The starting design is a 76-residue minibinder against putative glycerol kinase 5 from Clupeocephala. The target sequence may represent a single domain of that protein.

Target: MGTPRNGFSKRETFILSVDVGTTSIRCHVYDKSARIRGSCSTKVSLLYPQPGYVEIDPEDLWKGFVTVVKGAVQDSGLQMCQMESLGISTQRATFITWDRNTGKPFHNFITWQDLRAAELARSWNRSCAMKTVHGVMKMLHFLTRQKRFLAASLVVFTTQHVSLRLVWALNNIPQLRQAVEDGSCYFGTIDTWLLYKLTKGGYFIMK

Starting design: EEFGKLKLKEAFDIDEDYDDVIVKYDKETNIVYVIGYNAETGKYKTYKYKVDKNKVFFVRVKAKGRTLIFIFFPNV

The structures and binding effects described here, however plausible, are computed predictions and have not been measured.

The binder's sixth strand and the loop after it run alongside a target strand, with binder T67, I69, I71 and F73 making backbone hydrogen bonds to target T90, I88, L86 and E84, respectively. Binder R66, R60, D17 and K27 form salt bridges with target D19, D191, R92 and E84. The binder's N-terminal loop lies across target helices, where binder F3 nestles among target W62, V66, V69, K70 and L198.

## Trial 1: D13E

Binder D13, in the first strand, has no lasting contact with the target. Lengthening it to glutamate is predicted to be neutral, and the starting design remains the current lead. E13 reaches target Y203 with a hydrogen bond, while binder L8 loses its contact with that tyrosine. The gain and loss may cancel, or both may matter little.

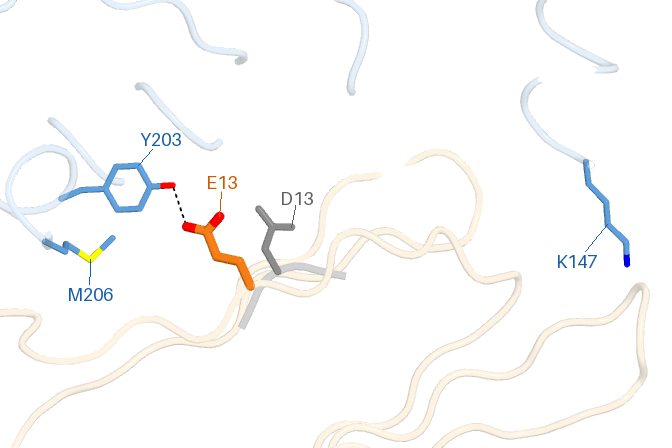
Binder D13E near target K147, Y203 and M206, with the old side chain gray, the new one orange and target residues blue. Here and below, any dashes link polar atoms that lie close in one sampled model; the text follows the consensus of the predictions, so the two can differ.

## Trial 2: L6R and I69Y

Both changes replace aliphatic binder residues that also make backbone hydrogen bonds. L6, in the N-terminal loop, bonds to and rests against target L198. I69, in the sixth strand, pairs with target I88 and lies against target D191 and L195.

The variant ranks lower and is dropped. It cannot be placed reliably on the target, so its contacts are unknown. A charge beside L198 or a bulky ring in place of I69 could disturb the fit, and the trial does not separate the two.

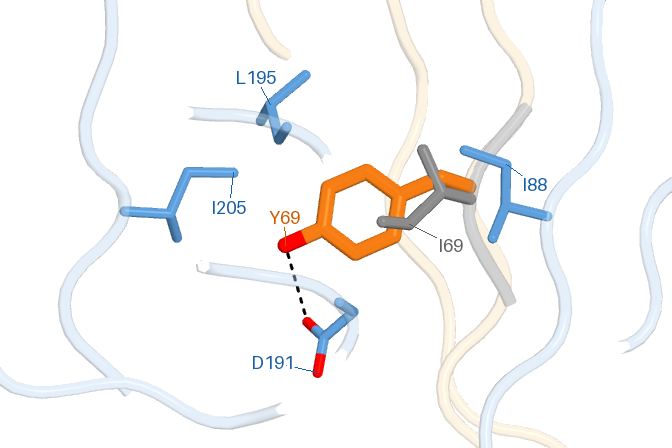
Binder I69Y with target I88, D191, L195 and I205.

## Trial 3: I31T and N38D

Binder I31 and N38 belong to the third strand, and neither engages the target. Predicted affinity is about the same with both changes, which are not kept. T31 and D38 also stay clear of the target, probably explaining why the added polarity and charge are tolerated. Elsewhere, binder F3 picks up target M80 and binder L8 leaves target Y203.

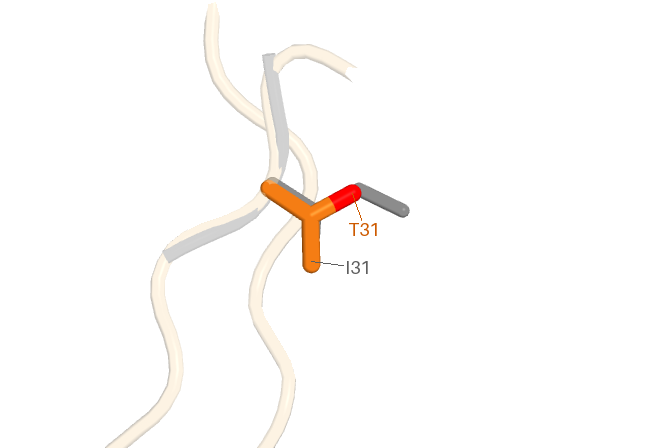
Binder I31T, with no target residue near enough to draw.

## Trial 4: D15E

Binder D15 sits in a loop and only grazes target Q146 and K147. The calculation is indifferent to the longer acid, so the current lead stands. E15 forms no persistent contact, suggesting that the original touch contributes little. Binder L8 again loses target Y203 without evident cost.

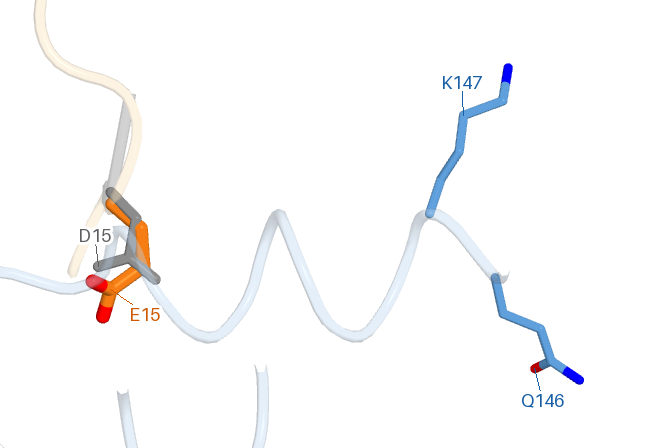
Binder D15E beside target Q146 and K147.

## Trial 5: F72D

This change puts a small acid in place of binder F72, whose ring extends from the sixth strand to lie against target S85. It is predicted to be deleterious and is discarded. No dependable binding arrangement emerges. Aspartate is a poor strand former and would bring negative charge near target E84, and either could unsettle the strand pairing.

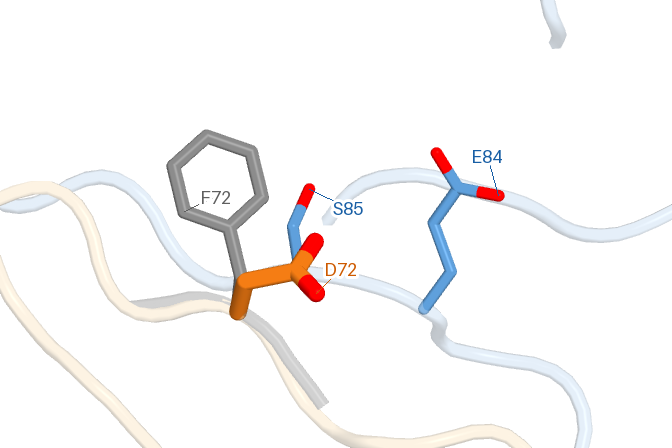
Binder F72D with target E84 and S85.

## Trial 6: D15G and N75Y

Binder D15, at the fringe of target Q146 and K147, loses its side chain. Binder N75, which makes no regular contact from the C-terminal loop, gains a ring. The variant ranks level with the current lead and is not adopted. Neither new residue engages the target, so both positions appear peripheral.

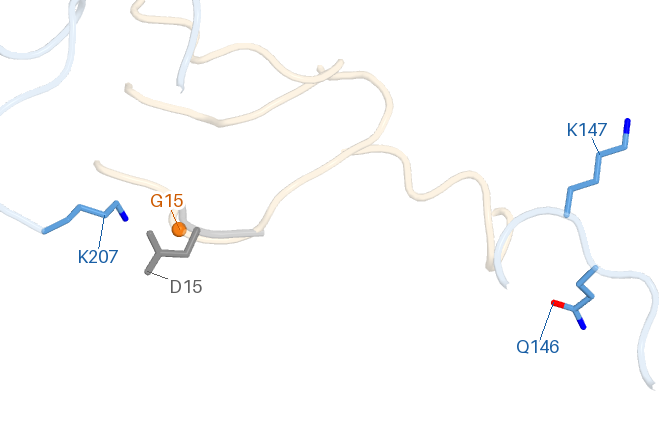
Binder D15G near target Q146, K147 and K207.

## Trial 7: E2D and L8I

These conservative changes fall in the binder's N-terminal loop, where E2 has no stable partner and L8 leans on target Y203. Together they are computed to be favorable, and the variant becomes the current lead.

D2 has no stable partner in this model either, while I8 settles against target T199. The branched isoleucine may seat the loop better at the end of that target helix, but neither change is tested alone, so the credit cannot be assigned.

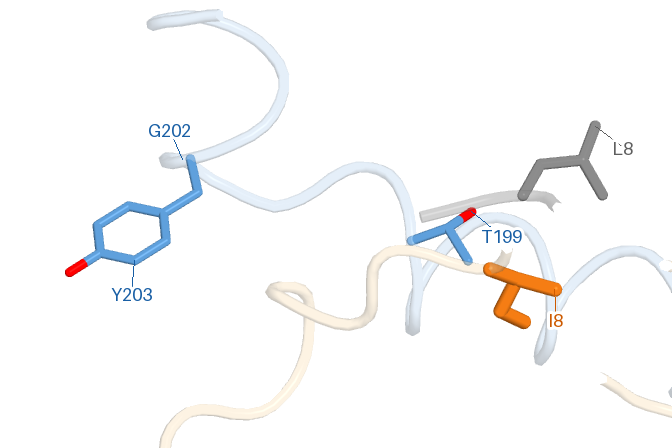
Binder L8I with target T199, G202 and Y203.

## Trial 8: R60L

From the fifth strand, binder R60 forms a salt bridge with target D191 and a hydrogen bond to target T192. With leucine here, predicted affinity is lower, and arginine is retained.

L60 just brushes target D191 and I205. Binder F58 gains a contact with target I205, which evidently does not compensate. The likely cost is that a shorter, nonpolar side chain leaves the target's acid and hydroxyl without their partner.

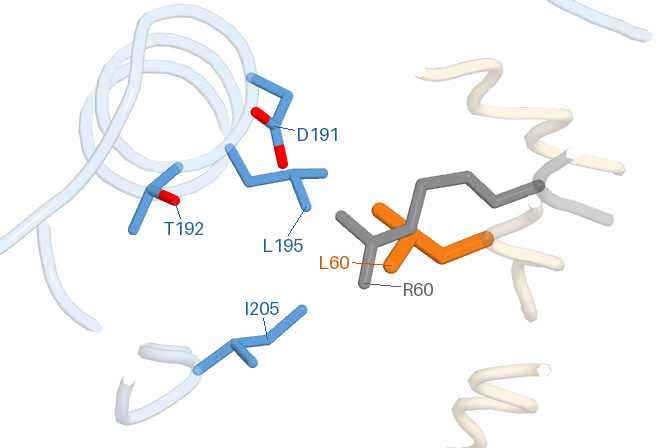
Binder R60L among target D191, T192, L195 and I205.

## Trial 9: D15E and F72I

Binder D15, which has no consistent contact in the current lead, again becomes glutamate. Binder F72, resting on target S85, becomes isoleucine. The pair is predicted to be neutral and is not carried forward.

E15 stays free of the target, I72 only skims target E84 and S85, and binder F58 adds a contact with target I205. Since D15E was neutral alone, the ring at 72 seems dispensable. Set beside F72D, this suggests that the position wants a nonpolar residue suited to a strand more than any particular contact.

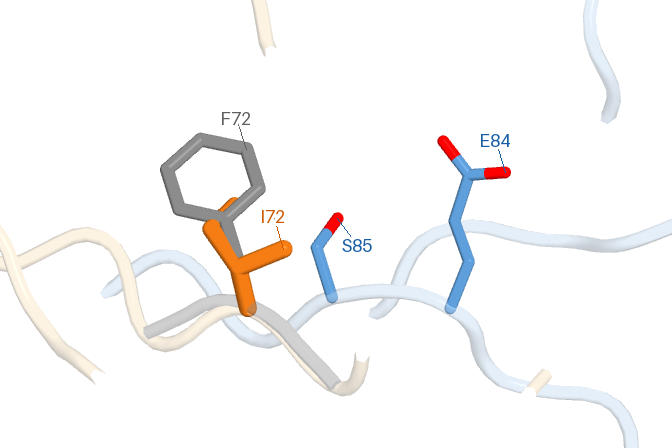
Binder F72I with target E84 and S85.

## Trial 10: I71Y

Binder I71, in the sixth strand, meets target L86 through both a backbone hydrogen bond and its side chain. Tyrosine is disfavored by the calculation, so isoleucine stays.

Y71 keeps both interactions and also reaches target L195 and L198, while binder R66 and F73 add contacts with target S89 and L86. However, binder G4 and K5 lose their backbone hydrogen bonds to target L198. The larger ring probably crowds the spot where the N-terminal loop docks, showing how added contacts can come at the expense of existing ones.

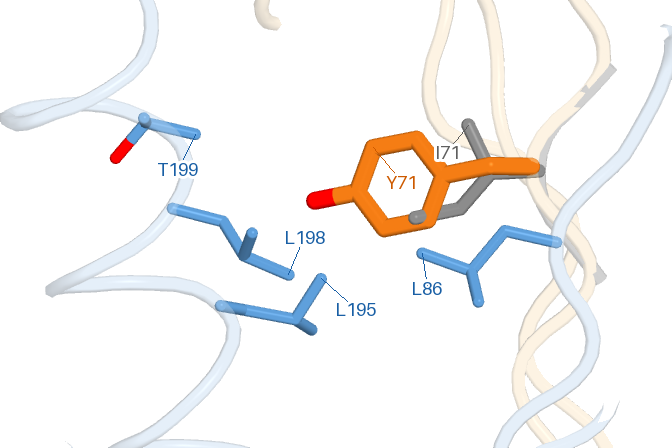
Binder I71Y with target L86, L195, L198 and T199.

## Trial 11: F73D

Just past the sixth strand, binder F73 makes a backbone hydrogen bond to target E84 and lays its ring against target E84 and S85. The aspartate variant ranks lower and is set aside. D73 preserves the hydrogen bond but loses the side-chain packing. That loss, perhaps compounded by placing an acid beside target E84, is the likely cause.

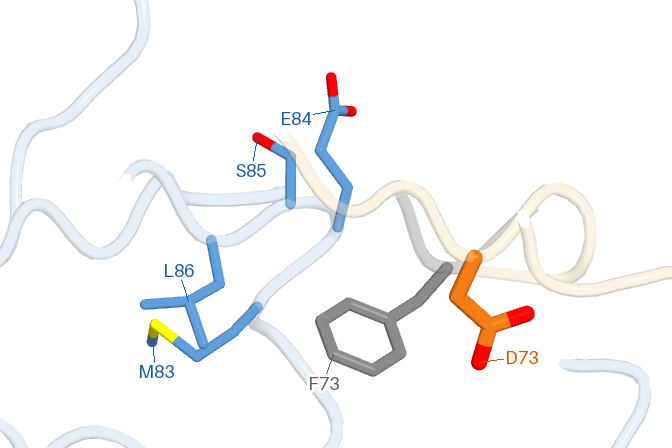
Binder F73D with target M83, E84, S85 and L86.

## Trial 12: R66K and L68A

Both changes are in the binder's sixth strand. R66 forms a salt bridge with target D19, hydrogen bonds to the target V20 backbone and to both backbone and side chain of target S89, and lies against target T90. L68 covers target S89. The combination is computed to be unfavorable, leaving the current lead in place.

K66 merely rests against target Q91, and A68 hardly reaches target I88 and S89. Elsewhere, binder K27 comes near the like-charged target K32, binder V76 leaves target M83, and binder F73 gains target L86. Lysine keeps the charge but lacks arginine's broad, flat array of hydrogen-bond donors. That is a plausible explanation, although the lost leucine may matter too.

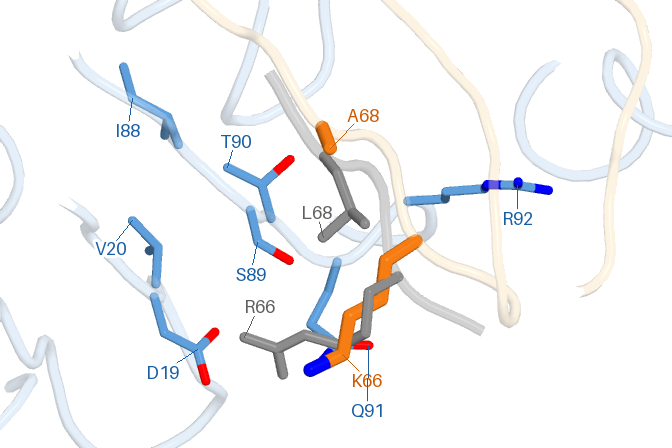
Binder R66K and L68A with target D19, V20 and I88 through R92.

## Trial 13: N38D

Binder N38, away from the interface in the third strand, is now changed on its own. Predicted affinity is essentially unchanged, and the change is left out. D38 finds no target partner, consistent with its earlier tolerance alongside I31T.

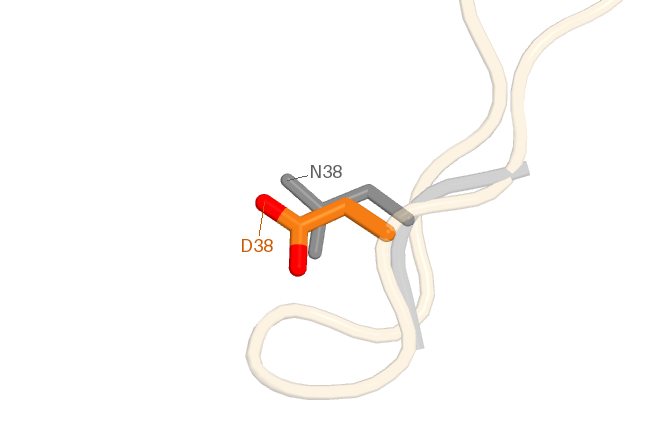
Binder N38D, with no target residue within drawing range.

## Trial 14: K5G

Binder K5, in the N-terminal loop, holds target L198 through a backbone hydrogen bond alone. Removing its side chain is predicted to be beneficial, and this variant takes over as the current lead.

G5 makes the same bond, so the contacts do not explain the gain. Glycine may let the loop adopt its bound shape more easily, or it may help by removing a positive charge near target K200.

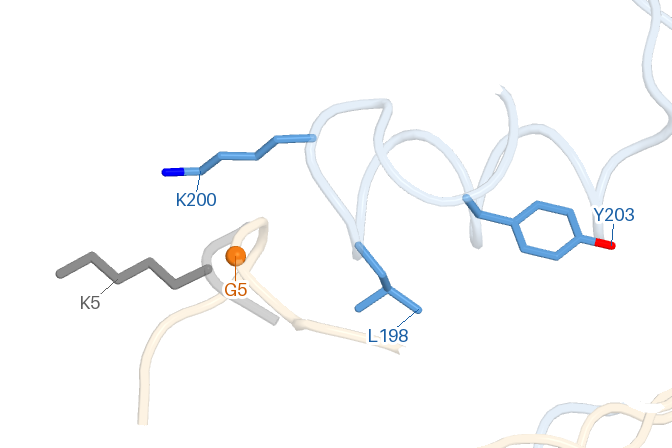
Binder K5G with target L198, K200 and Y203.

## Trial 15: E10Q and V56I

Binder E10, in the first strand, loses its charge, and binder V56, in a loop, gains a methyl group. Neither original residue has a sustained contact with the target. The pair is favored by the calculation, and both changes join the current lead.

Q10 and I56 also remain off the interface, though binder F3 regains a contact with target L198 that it had at the start. The effect may be indirect, through the binder's own fold or charge, and cannot be traced to either change.

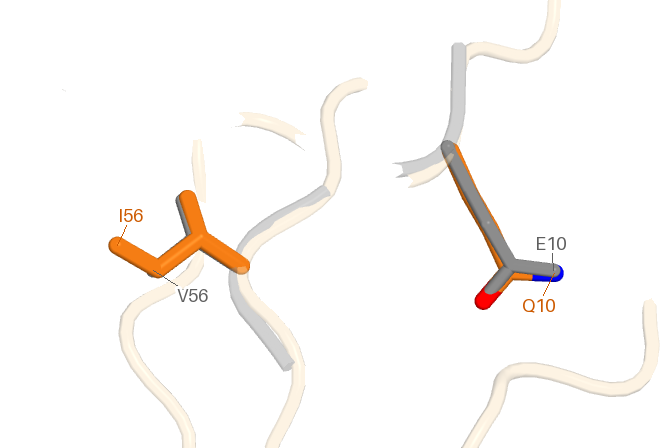
Binder E10Q and V56I, with no target residue close enough to show.

## The final design

The best design overall carries E2D, K5G, L8I, E10Q and V56I.

Final design: EDFGGLKIKQAFDIDEDYDDVIVKYDKETNIVYVIGYNAETGKYKTYKYKVDKNKIFFVRVKAKGRTLIFIFFPNV

It ranks far higher than the starting design, and its interface is modelled with confidence. The strand pairing is preserved. Near the N-terminus, binder E1 and D2 now form salt bridges with target K70 and K200, and binder A11 touches target Y203.

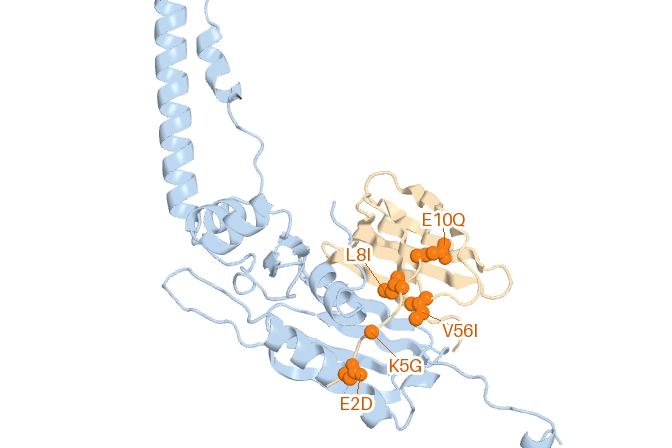
The final complex, with the target pale blue, the binder pale orange and side chains that differ from the start as orange spheres.

## What the target wants

The predictions favor a binder that pairs its backbone with target E84 through T90, using positions 67, 69, 71 and 73. Along this stretch they favor isoleucine over tyrosine at binder position 71, phenylalanine over aspartate at 73, and a nonpolar residue, phenylalanine or isoleucine, at 72. They also favor arginine at 60, facing target D191 and T192. Binder R66, with its network around target D19 and S89, is worth keeping, as are L6, L68 and I69, although the evidence for these comes from paired changes.

In the N-terminal loop, the favored arrangement has binder F3 against the target's helices, glycine at 5, and the backbone of positions 5 and 6 bonded to target L198. D2 with I8, and Q10 with I56, are supported only as pairs. The changes tried at binder positions 13, 15, 31, 38 and 75 make little predicted difference. The calculation argues against acids at 72 or 73, a nonpolar replacement for R60, and added bulk that competes with the loop for target L198.